# Refining a nanobody against a phenolic acid metabolism regulator

The target is a phenolic acid metabolism transcriptional regulator from Bacillota.

Target sequence: MPKERLLPYIILGIVKHSSPITGQAITKQFDNEIGEFWRASHSQIYPELKRMSNDNWLKQTTSEDNAKEKYYQLTSEGEAILSNWLEETVEEAPIQKDLFSLKMFFIHDQANPRILSLLEEERQILLEQLAHFKMREKLLFSSSKDIERAYGHYLILSRAISRVSSQLSWIEDTIQQWQKQNKN

Starting nanobody, numbered sequentially along the chain rather than by an antibody scheme: QVQLVESGGALVQPGGSLRLSCAASGFTFSEYSMRWYRQAPGKEREWVAGIAAGSDVSSYEDSVEGRFTISRDDARNTVYLQMNSLKPEDTAVYYCAAIDPEYIFLGPPYWGQGTQVTVSS

The two are predicted to dock like this:
């Protein structure tokens, strides 16, 4: 089944919590918090802001001092659309693209030294991801008040940390087992 | 410590005016967008108005646009809500809030204690 465009709903969510907000500040969220879970570029975001404004999901205002900078807020229609979208059931499992697993699938010989190098490359990627997520957890959720304020965000970050930690445990064990079986 | 203190709430007649103030401390006020919310008895807290950090750009909920004006004085760390043409449906406790633009999804703005506005004949 083809997926409908999700970018408009993400923009509605950003604008709801921070209006009035600039297009520049909206795009910055995709470099930080939102970008951990959903990628979008300037070339996707600004045309969407124009369409949403034309469709009366957003209202835009221009600053007196900076005519190039536009500010956005939700309309009543935009608010209702976001609210209804959040109530909709999530019906599909996500599709994961995993290059490590794909390459490993095509290696048949247990003694192939590429197995170890591929495991070690993945371990390094996972170590960097874990360090990044743990740094974000400390920065964003250092107290119970921080967690209460953004519980949905906390849950998906907590899930990401749990996932990467489990993958690292498996990688470490697998490297050790491969080395024992192939050491000479 | 972050503090927000609202003041200026009163009993007024329909068609009257009030000016609410919110004094802020414990953060770099000019870097935060400021917002007003209100809560009528038995209802959810609703957004009323917002003003951008370091700017005079403001936004309003439809039912108050044209009647209410949000403003800020960064030198005094204060945000204001000028309320004109008050109606009985504007009766509520009014709250001021501060939003850190770097951490939009960290949940609630910092809240004040609220100030009661009552519009009745």
């Amino acid at each position: 089944m083809p997926k409908e465009r999700l970018l408009p709903y993400i923009i509605l969510g950003i604008v709801k919590h921070s209006s009035p907000i600039t297009g520049q500040a909206i795009t910055k969220q995709f470099d930080n918090e939102i970008g951990e879970f959903w990628r979008a570029s300037h070339s996707q975001i600004y045309p969407e802001l124009k369409r949403m404004s034309n469709d009366n999901w957003l209202k835009q205002t221009t600053s007196e001092d900076n005519a190039k900078e536009k500010y956005y807020q939700l309309t009543s229609e935009g608010e209702a659309i976001l609210s209804n979208w959040l109530e909709e059931t999530v019906e599909e499992a996500p599709i994961q693209k995993d290059l490590f697993s794909l390459k490993m699938f095509f290696i048949h010989d247990q003694a192939n030294p590429r197995i170890l190098s591929l495991l070690e490359e993945e371990r390094q990627i996972l170590l960097e991801q874990l360090a990044h997520f743990k740094m974000r957890e400390k920065l964003l959720f250092s107290s119970s008040k921080d967690i209460e304020r953004a519980y949905g965000h906390y849950l998906i970050l907590s899930r990401a940390i749990s996932r990467v930690s489990s993958q690292l445990s498996w990688i470490e064990d697998t490297i050790q087992q491969w080395q024992k079986q192939n050491k000479n | 410590q972050v503090q927000l203190v609202e003041s200026g709430g009163a009993l007024v007649q329909p068609g009257g005016s009030l000016r609410l103030s919110c004094a802020a401390s414990g953060f770099t006020f000019s870097e935060y967008s400021m917002r007003w919310y209100r809560q009528a008895p038995g209802k959810e807290r609703e957004w009323v108005a917002g003003i951008a950090a370091g700017s005079d750009v403001s936004s309003y909920e439809d039912s108050v646009e044209g009647r209410f004006t949000i403003s800020r004085d960064d030198a005094r760390n204060t945000v204001y809500l000028q309320m004109n043409s008050l109606k009985p449906e504007d009766t509520a406790v009014y709250y001021c809030a501060a939003i850190d633009p770097e951490y939009i999804f960290l949940g609630p703005p910092y809240w004040g204690q609220g100030t009661q506005v009552t519009v009745s004949s």

Nothing here is measured in a lab: the structures and the effect of each change are all computed predictions.

## Trial 1

What does E102→D + I104→P + P108→K do in the binder's CDR3 loop?

Result: Predicted binding is greatly reduced, and the starting design remains the incumbent, the best so far. Originally, I104 rests against target S18 and Q29, P108 meets target R149, and E102 has no stable partner. The variant cannot be placed reliably, so its contacts offer no explanation.

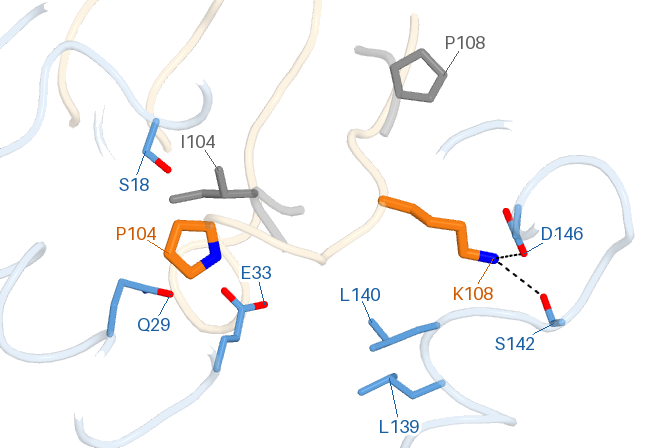
I104→P and P108→K near target S18, Q29 and D146, with old side chains gray, new ones orange and target residues blue. Here and below, any dashes link polar atoms that lie close in one sampled model; the description keeps to bonds found in a majority of the models.

## Trial 2

How does the binder fare with S33→I + E102→D + I104→P?

Result: Predicted binding is improved, and all three mutations carry forward. In CDR1, S33 has no lasting contact, whereas I33 lies against target S18 and I21. The shorter acid at 102 gains a salt bridge to target K28 and backbone hydrogen bonds to Q29 and N32. P104 keeps the isoleucine's partners. The new packing and charge pairing probably help, though neither is tested alone.

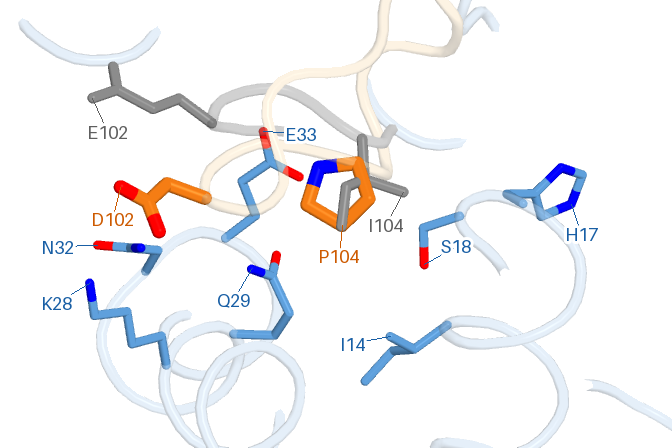
I104→P and E102→D beside target S18, K28, Q29 and N32.

## Trial 3

What follows from G50→F + D102→N?

Result: The variant is predicted to bind far worse. G50, in CDR2, only grazes target S19 and P20, and a phenyl ring may not fit there. Asparagine also lacks the charge that pairs D102 with target K28. No dependable pose emerges to confirm either explanation.

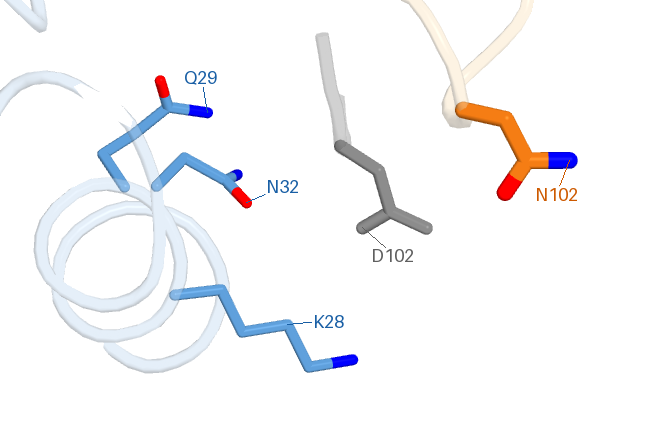
D102→N with target K28, Q29 and N32.

## Trial 4

Does I33→A + G50→H help or hurt?

Result: Predicted binding is sharply reduced. Alanine removes most of the side chain that meets target S18 and I21, while histidine again puts a ring near target S19 and P20. Lost packing and crowding are both plausible, but the variant's placement is uncertain.

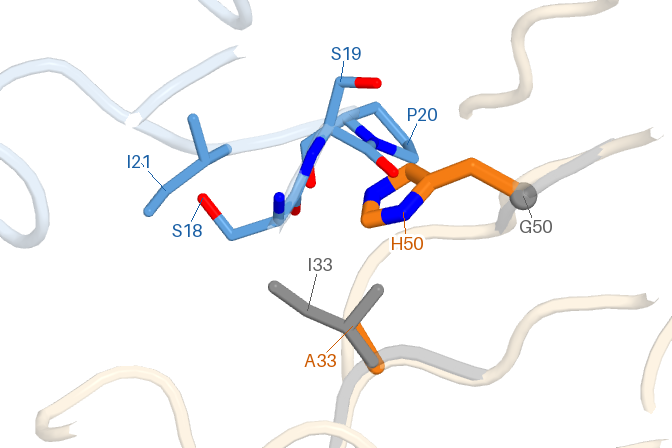
I33→A and G50→H, overlaid on the earlier pose, near target S18, S19, P20 and I21.

## Trial 5

What is the effect of S59→V + P104→H?

Result: Predicted binding is essentially unchanged, so the incumbent stays. In CDR2, V59 keeps serine's contacts with target P20 and Q73 and adds S19. H104 leaves target S18 and Q29 for L140, which binder L106 no longer touches, and D102 loses its backbone bond to target Q29. Gains and losses may cancel.

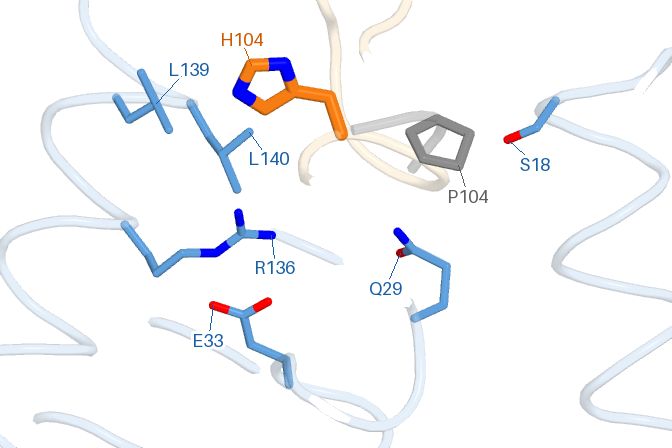
P104→H with target S18, Q29 and L140.

## Trial 6

Where does I33→D + D102→A + Y103→N lead?

Result: This design is predicted to bind much worse. It puts a charge where I33 packs against target S18 and I21, removes the acid facing target K28, and takes away the ring resting on target E33. With no trustworthy pose, the damage cannot be apportioned.

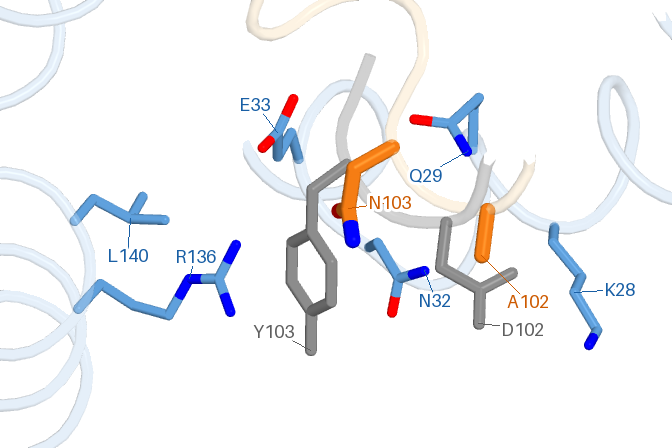
D102→A and Y103→N, overlaid on the earlier pose, near target K28, N32 and E33.

## Trial 7

And what about I33→N + D102→G + L106→G?

Result: Predicted binding is again greatly reduced, and no clear pose forms. Position 33 turns polar, while the glycines delete side chains that reach target K28 and L140. Glycine also makes a backbone more flexible, so CDR3 may hold its shape less well.

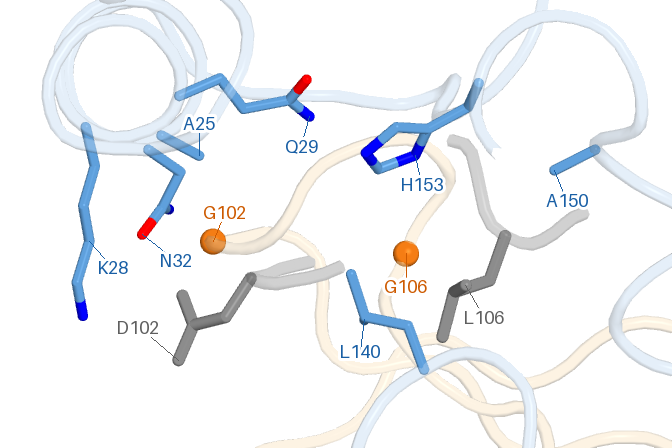
D102→G and L106→G near target K28, N32 and L140.

## Trial 8

How does E31→D + P108→K + P109→E compare with the incumbent?

Result: It is predicted to bind better and becomes the incumbent. P108 only brushes target R149, but K108 forms a salt bridge with target D146. Position 109 exchanges a backbone bond to target R149 for a hydrogen bond to H17. Position 31 has no steady partner either way.

The new polar contacts seem to outweigh D102's lost backbone bonds and the approach of binder R45 to the similarly charged target R149. P108→K also appears in trial 1, so a mutation's company matters.

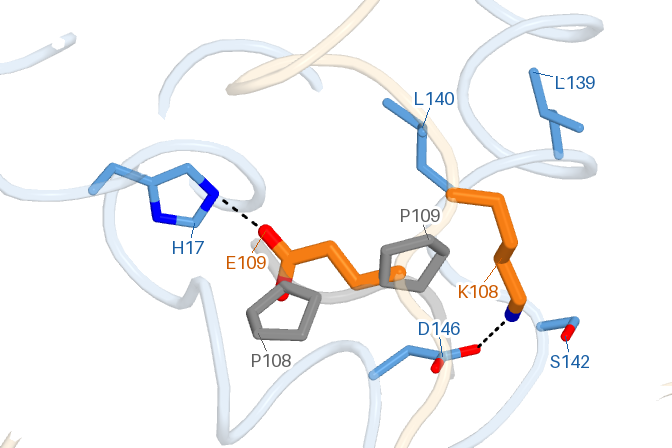
P108→K and P109→E near target H17, S142 and D146, with the old binder laid onto the new pose.

## Trial 9

What happens with V57→I + I99→E + F105→K?

Result: Predicted binding is reduced by a wide margin. In the incumbent, V57 contacts target T61, S63 and Y71, I99 skims target H17 and S18, and F105 lies against target H17 and Q29. Burying charges in place of two hydrophobic side chains could be costly, though there is no reliable pose to check.

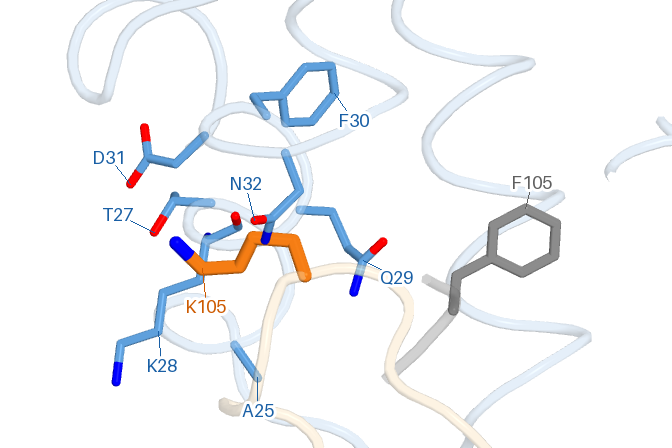
F105→K, overlaid on the earlier pose, near target K28, Q29 and N32.

## Trial 10

Which way does I33→D + P104→I move the prediction?

Result: The variant is predicted to bind far worse. Position 33 stays in light contact with target S18 and P20. I104 keeps proline's backbone bond to target H17 but loses the one to S18. Binder R35 also loses hydrogen bonds to target K16 and S19, so the new aspartate may be disturbing this neighbouring arginine.

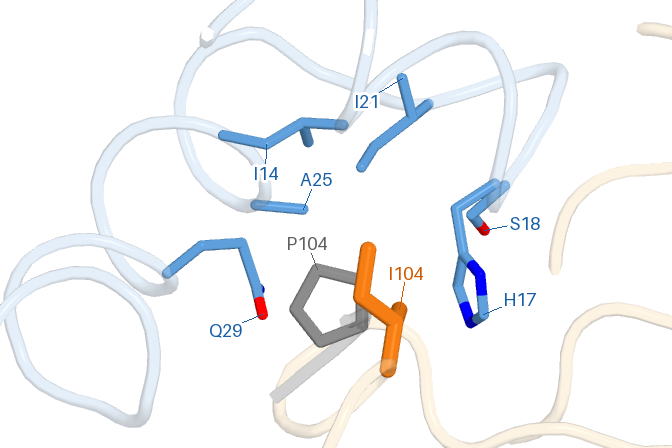
P104→I among target H17, S18, I21 and Q29.

## Trial 11

What comes of I99→A + P104→I + K108→P?

Result: Predicted binding is reduced. A99 loses a light touch on target H17 and S18. I104 packs against target I14, S18, I21 and Q29 but lacks proline's backbone bonds. P108 trades the salt bridge with target D146 for a backbone bond to R149, and E109 lets go of target H17. The added contacts apparently fail to compensate.

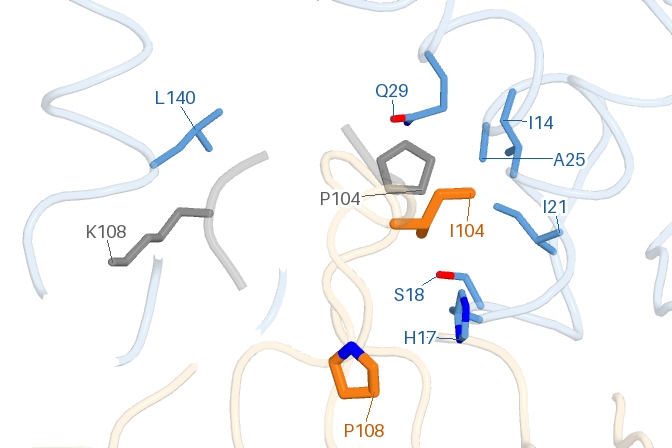
P104→I and K108→P with target I14, S18, Q29 and L140.

## Trial 12

How does P104→I + L106→G + K108→P turn out?

Result: Predicted binding is about unchanged, and the incumbent is kept. I104 packs as in trial 11, and the bridge to target D146 is again absent. G106 gives up leucine's contacts with target E33, R136 and H153, merely brushing R149 and A150. Keeping I99, removing the leucine, or both may explain the difference from trial 11. The contacts alone do not show why these losses are tolerated.

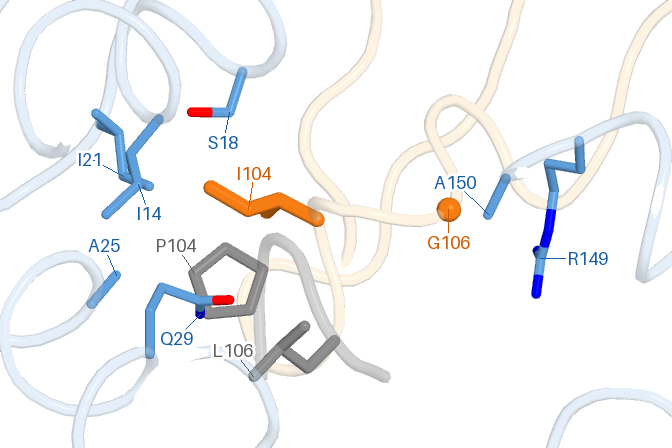
P104→I and L106→G with target I14, Q29, R149 and A150.

## Trial 13

What does S59→Y + Y103→R + L106→V bring?

Result: The design is predicted to bind much worse. Y59 retains target Q73 but loses P20, and R103 moves from a glancing contact to packing against target N32. V106 keeps target E33 and gains L140, but loses H153 and the backbone bond to R136. Binder R35 stops packing against target S18. These modest shifts do not clearly explain so large a drop.

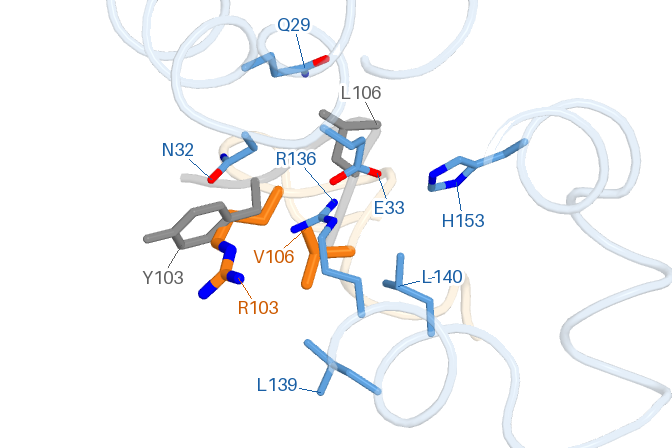
L106→V and Y103→R near target N32, E33, R136 and L140.

## Trial 14

How does the binder respond to A52→I + G107→E?

Result: Predicted binding is heavily reduced. A52, in CDR2, sits against target Y71, and G107 lies just within reach of target R136 and L140. Either site may lack room for a larger residue, but the variant has no convincing pose to inspect.

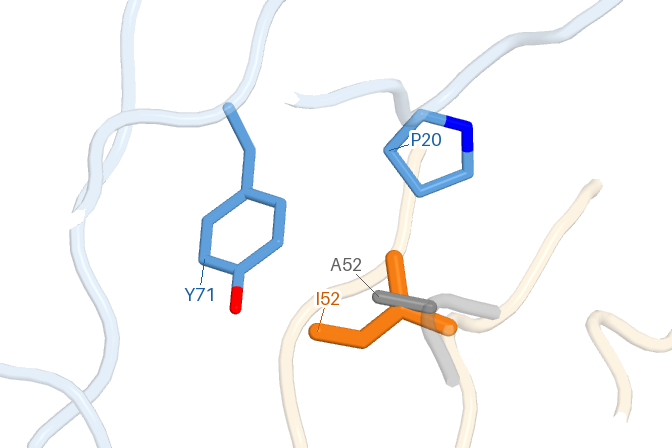
A52→I beside target P20 and Y71.

## Trial 15

What if the mutations are R35→Y + A52→I + G107→W?

Result: This variant is also predicted to bind far worse, with its placement unresolved. R35, in CDR1, hydrogen-bonds to the backbone of target K16, H17 and S19, a network that tyrosine's single hydroxyl is unlikely to reproduce. Positions 52 and 107 are enlarged again, however, so the arginine's loss cannot take sole blame.

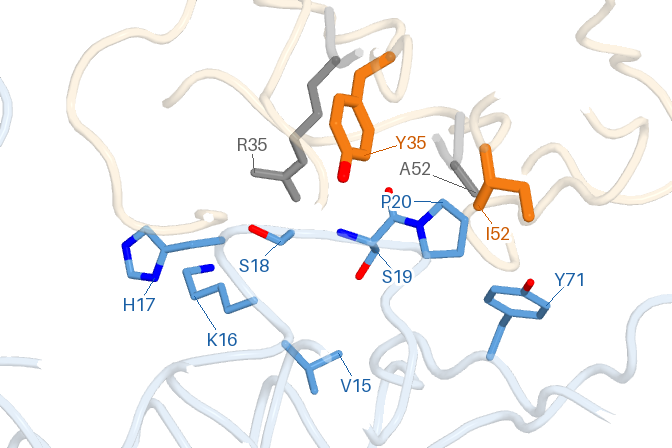
R35→Y and A52→I with target K16, H17, S19 and Y71.

## Trial 16

What is the outcome of Y103→N + L106→D?

Result: Predicted binding is improved, and both mutations join the incumbent. Position 103 only skims target Q29 and N32, before and after. D106 keeps leucine's backbone bond to target R136 and adds a salt bridge to it, plus hydrogen bonds to target N32 and the E33 backbone. This polar network probably drives the gain despite E33's nearby negative charge, although the two mutations are not separated.

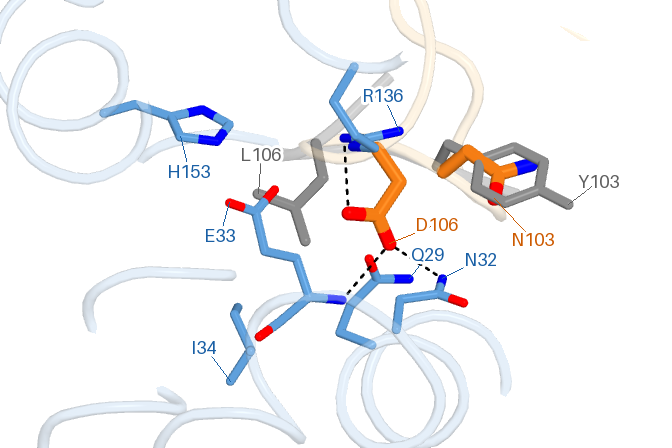
L106→D and Y103→N near target N32, E33 and R136.

## Trial 17

Where does A53→L + E109→S leave the design?

Result: It is predicted to bind worse. In CDR2, L53 only grazes target Y71, as alanine does. S109 loses glutamate's hydrogen bond to target H17, perhaps because it is too short. Other CDR3 contacts shift too, with the bond from D106 to target N32 among the losses.

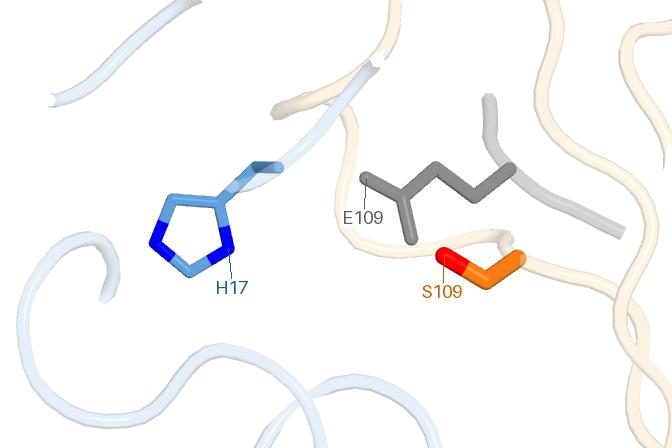
E109→S with target H17.

## Trial 18

How does A53→L + E109→T perform?

Result: Predicted binding is reduced, and the incumbent stands. L53 again gains nothing, and T109 has no stable target contact. Losing the bond to target H17 would explain both this trial and the previous one, but so could a cost of the shared A53→L.

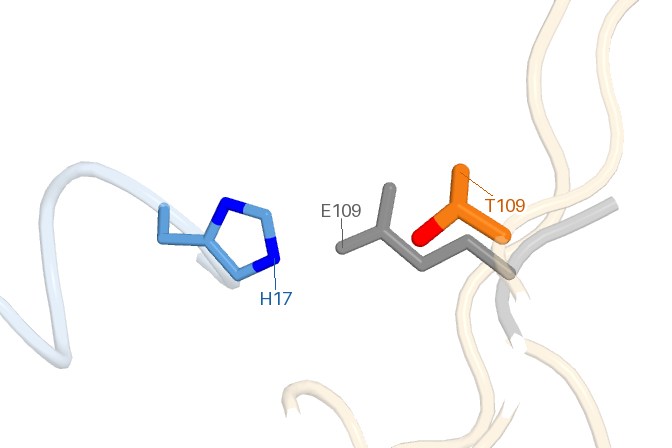
E109→T with target H17.

## The final design and what this target wants

The best design comes from trial 16 and carries E31→D + S33→I + E102→D + Y103→N + I104→P + L106→D + P108→K + P109→E. It is predicted to bind far better than the start, with moderate confidence in the modelled interface.

Final sequence: QVQLVESGGALVQPGGSLRLSCAASGFTFSDYIMRWYRQAPGKEREWVAGIAAGSDVSSYEDSVEGRFTISRDDARNTVYLQMNSLKPEDTAVYYCAAIDPDNPFDGKEYWGQGTQVTVSS

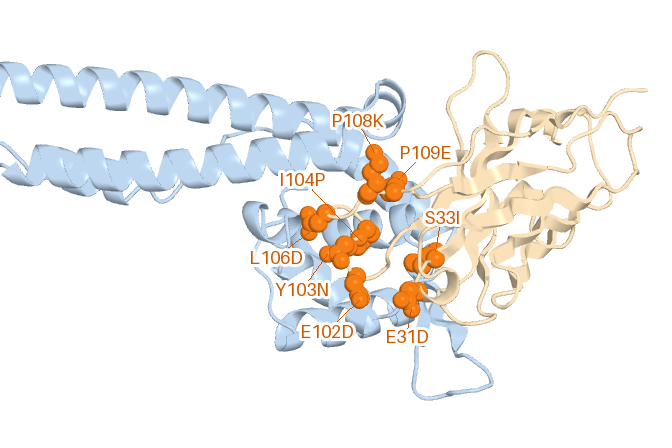
The whole final complex, with the target pale blue, the binder pale orange and side chains that differ from the start as orange spheres.

The predictions favor a CDR3 that matches the target's polar groups: aspartate at 102 for target K28, aspartate at 106 for target R136 and N32, and glutamate at 109 for target H17. Lysine at 108 pairs with target D146, though one variant does about as well without it. F105 supplies hydrophobic packing against target I14, H17 and I34. Proline suits 104, with histidine or isoleucine tolerated in some combinations.

Along target K16 to I21, the predictions favor a hydrophobic isoleucine at binder position 33 and an arginine at 35 that bonds to the target backbone. In CDR2, compact A52, V57 and S59 cover the patch around target P20, Y71 and Q73.

They disfavor rings at binder position 50, larger residues at 52, 53 or 107, small or polar residues at 33, charges at 99 or 105, and loss of the acid at 102 or 109. Every trial changes several residues, so each of these preferences is an inference from combinations.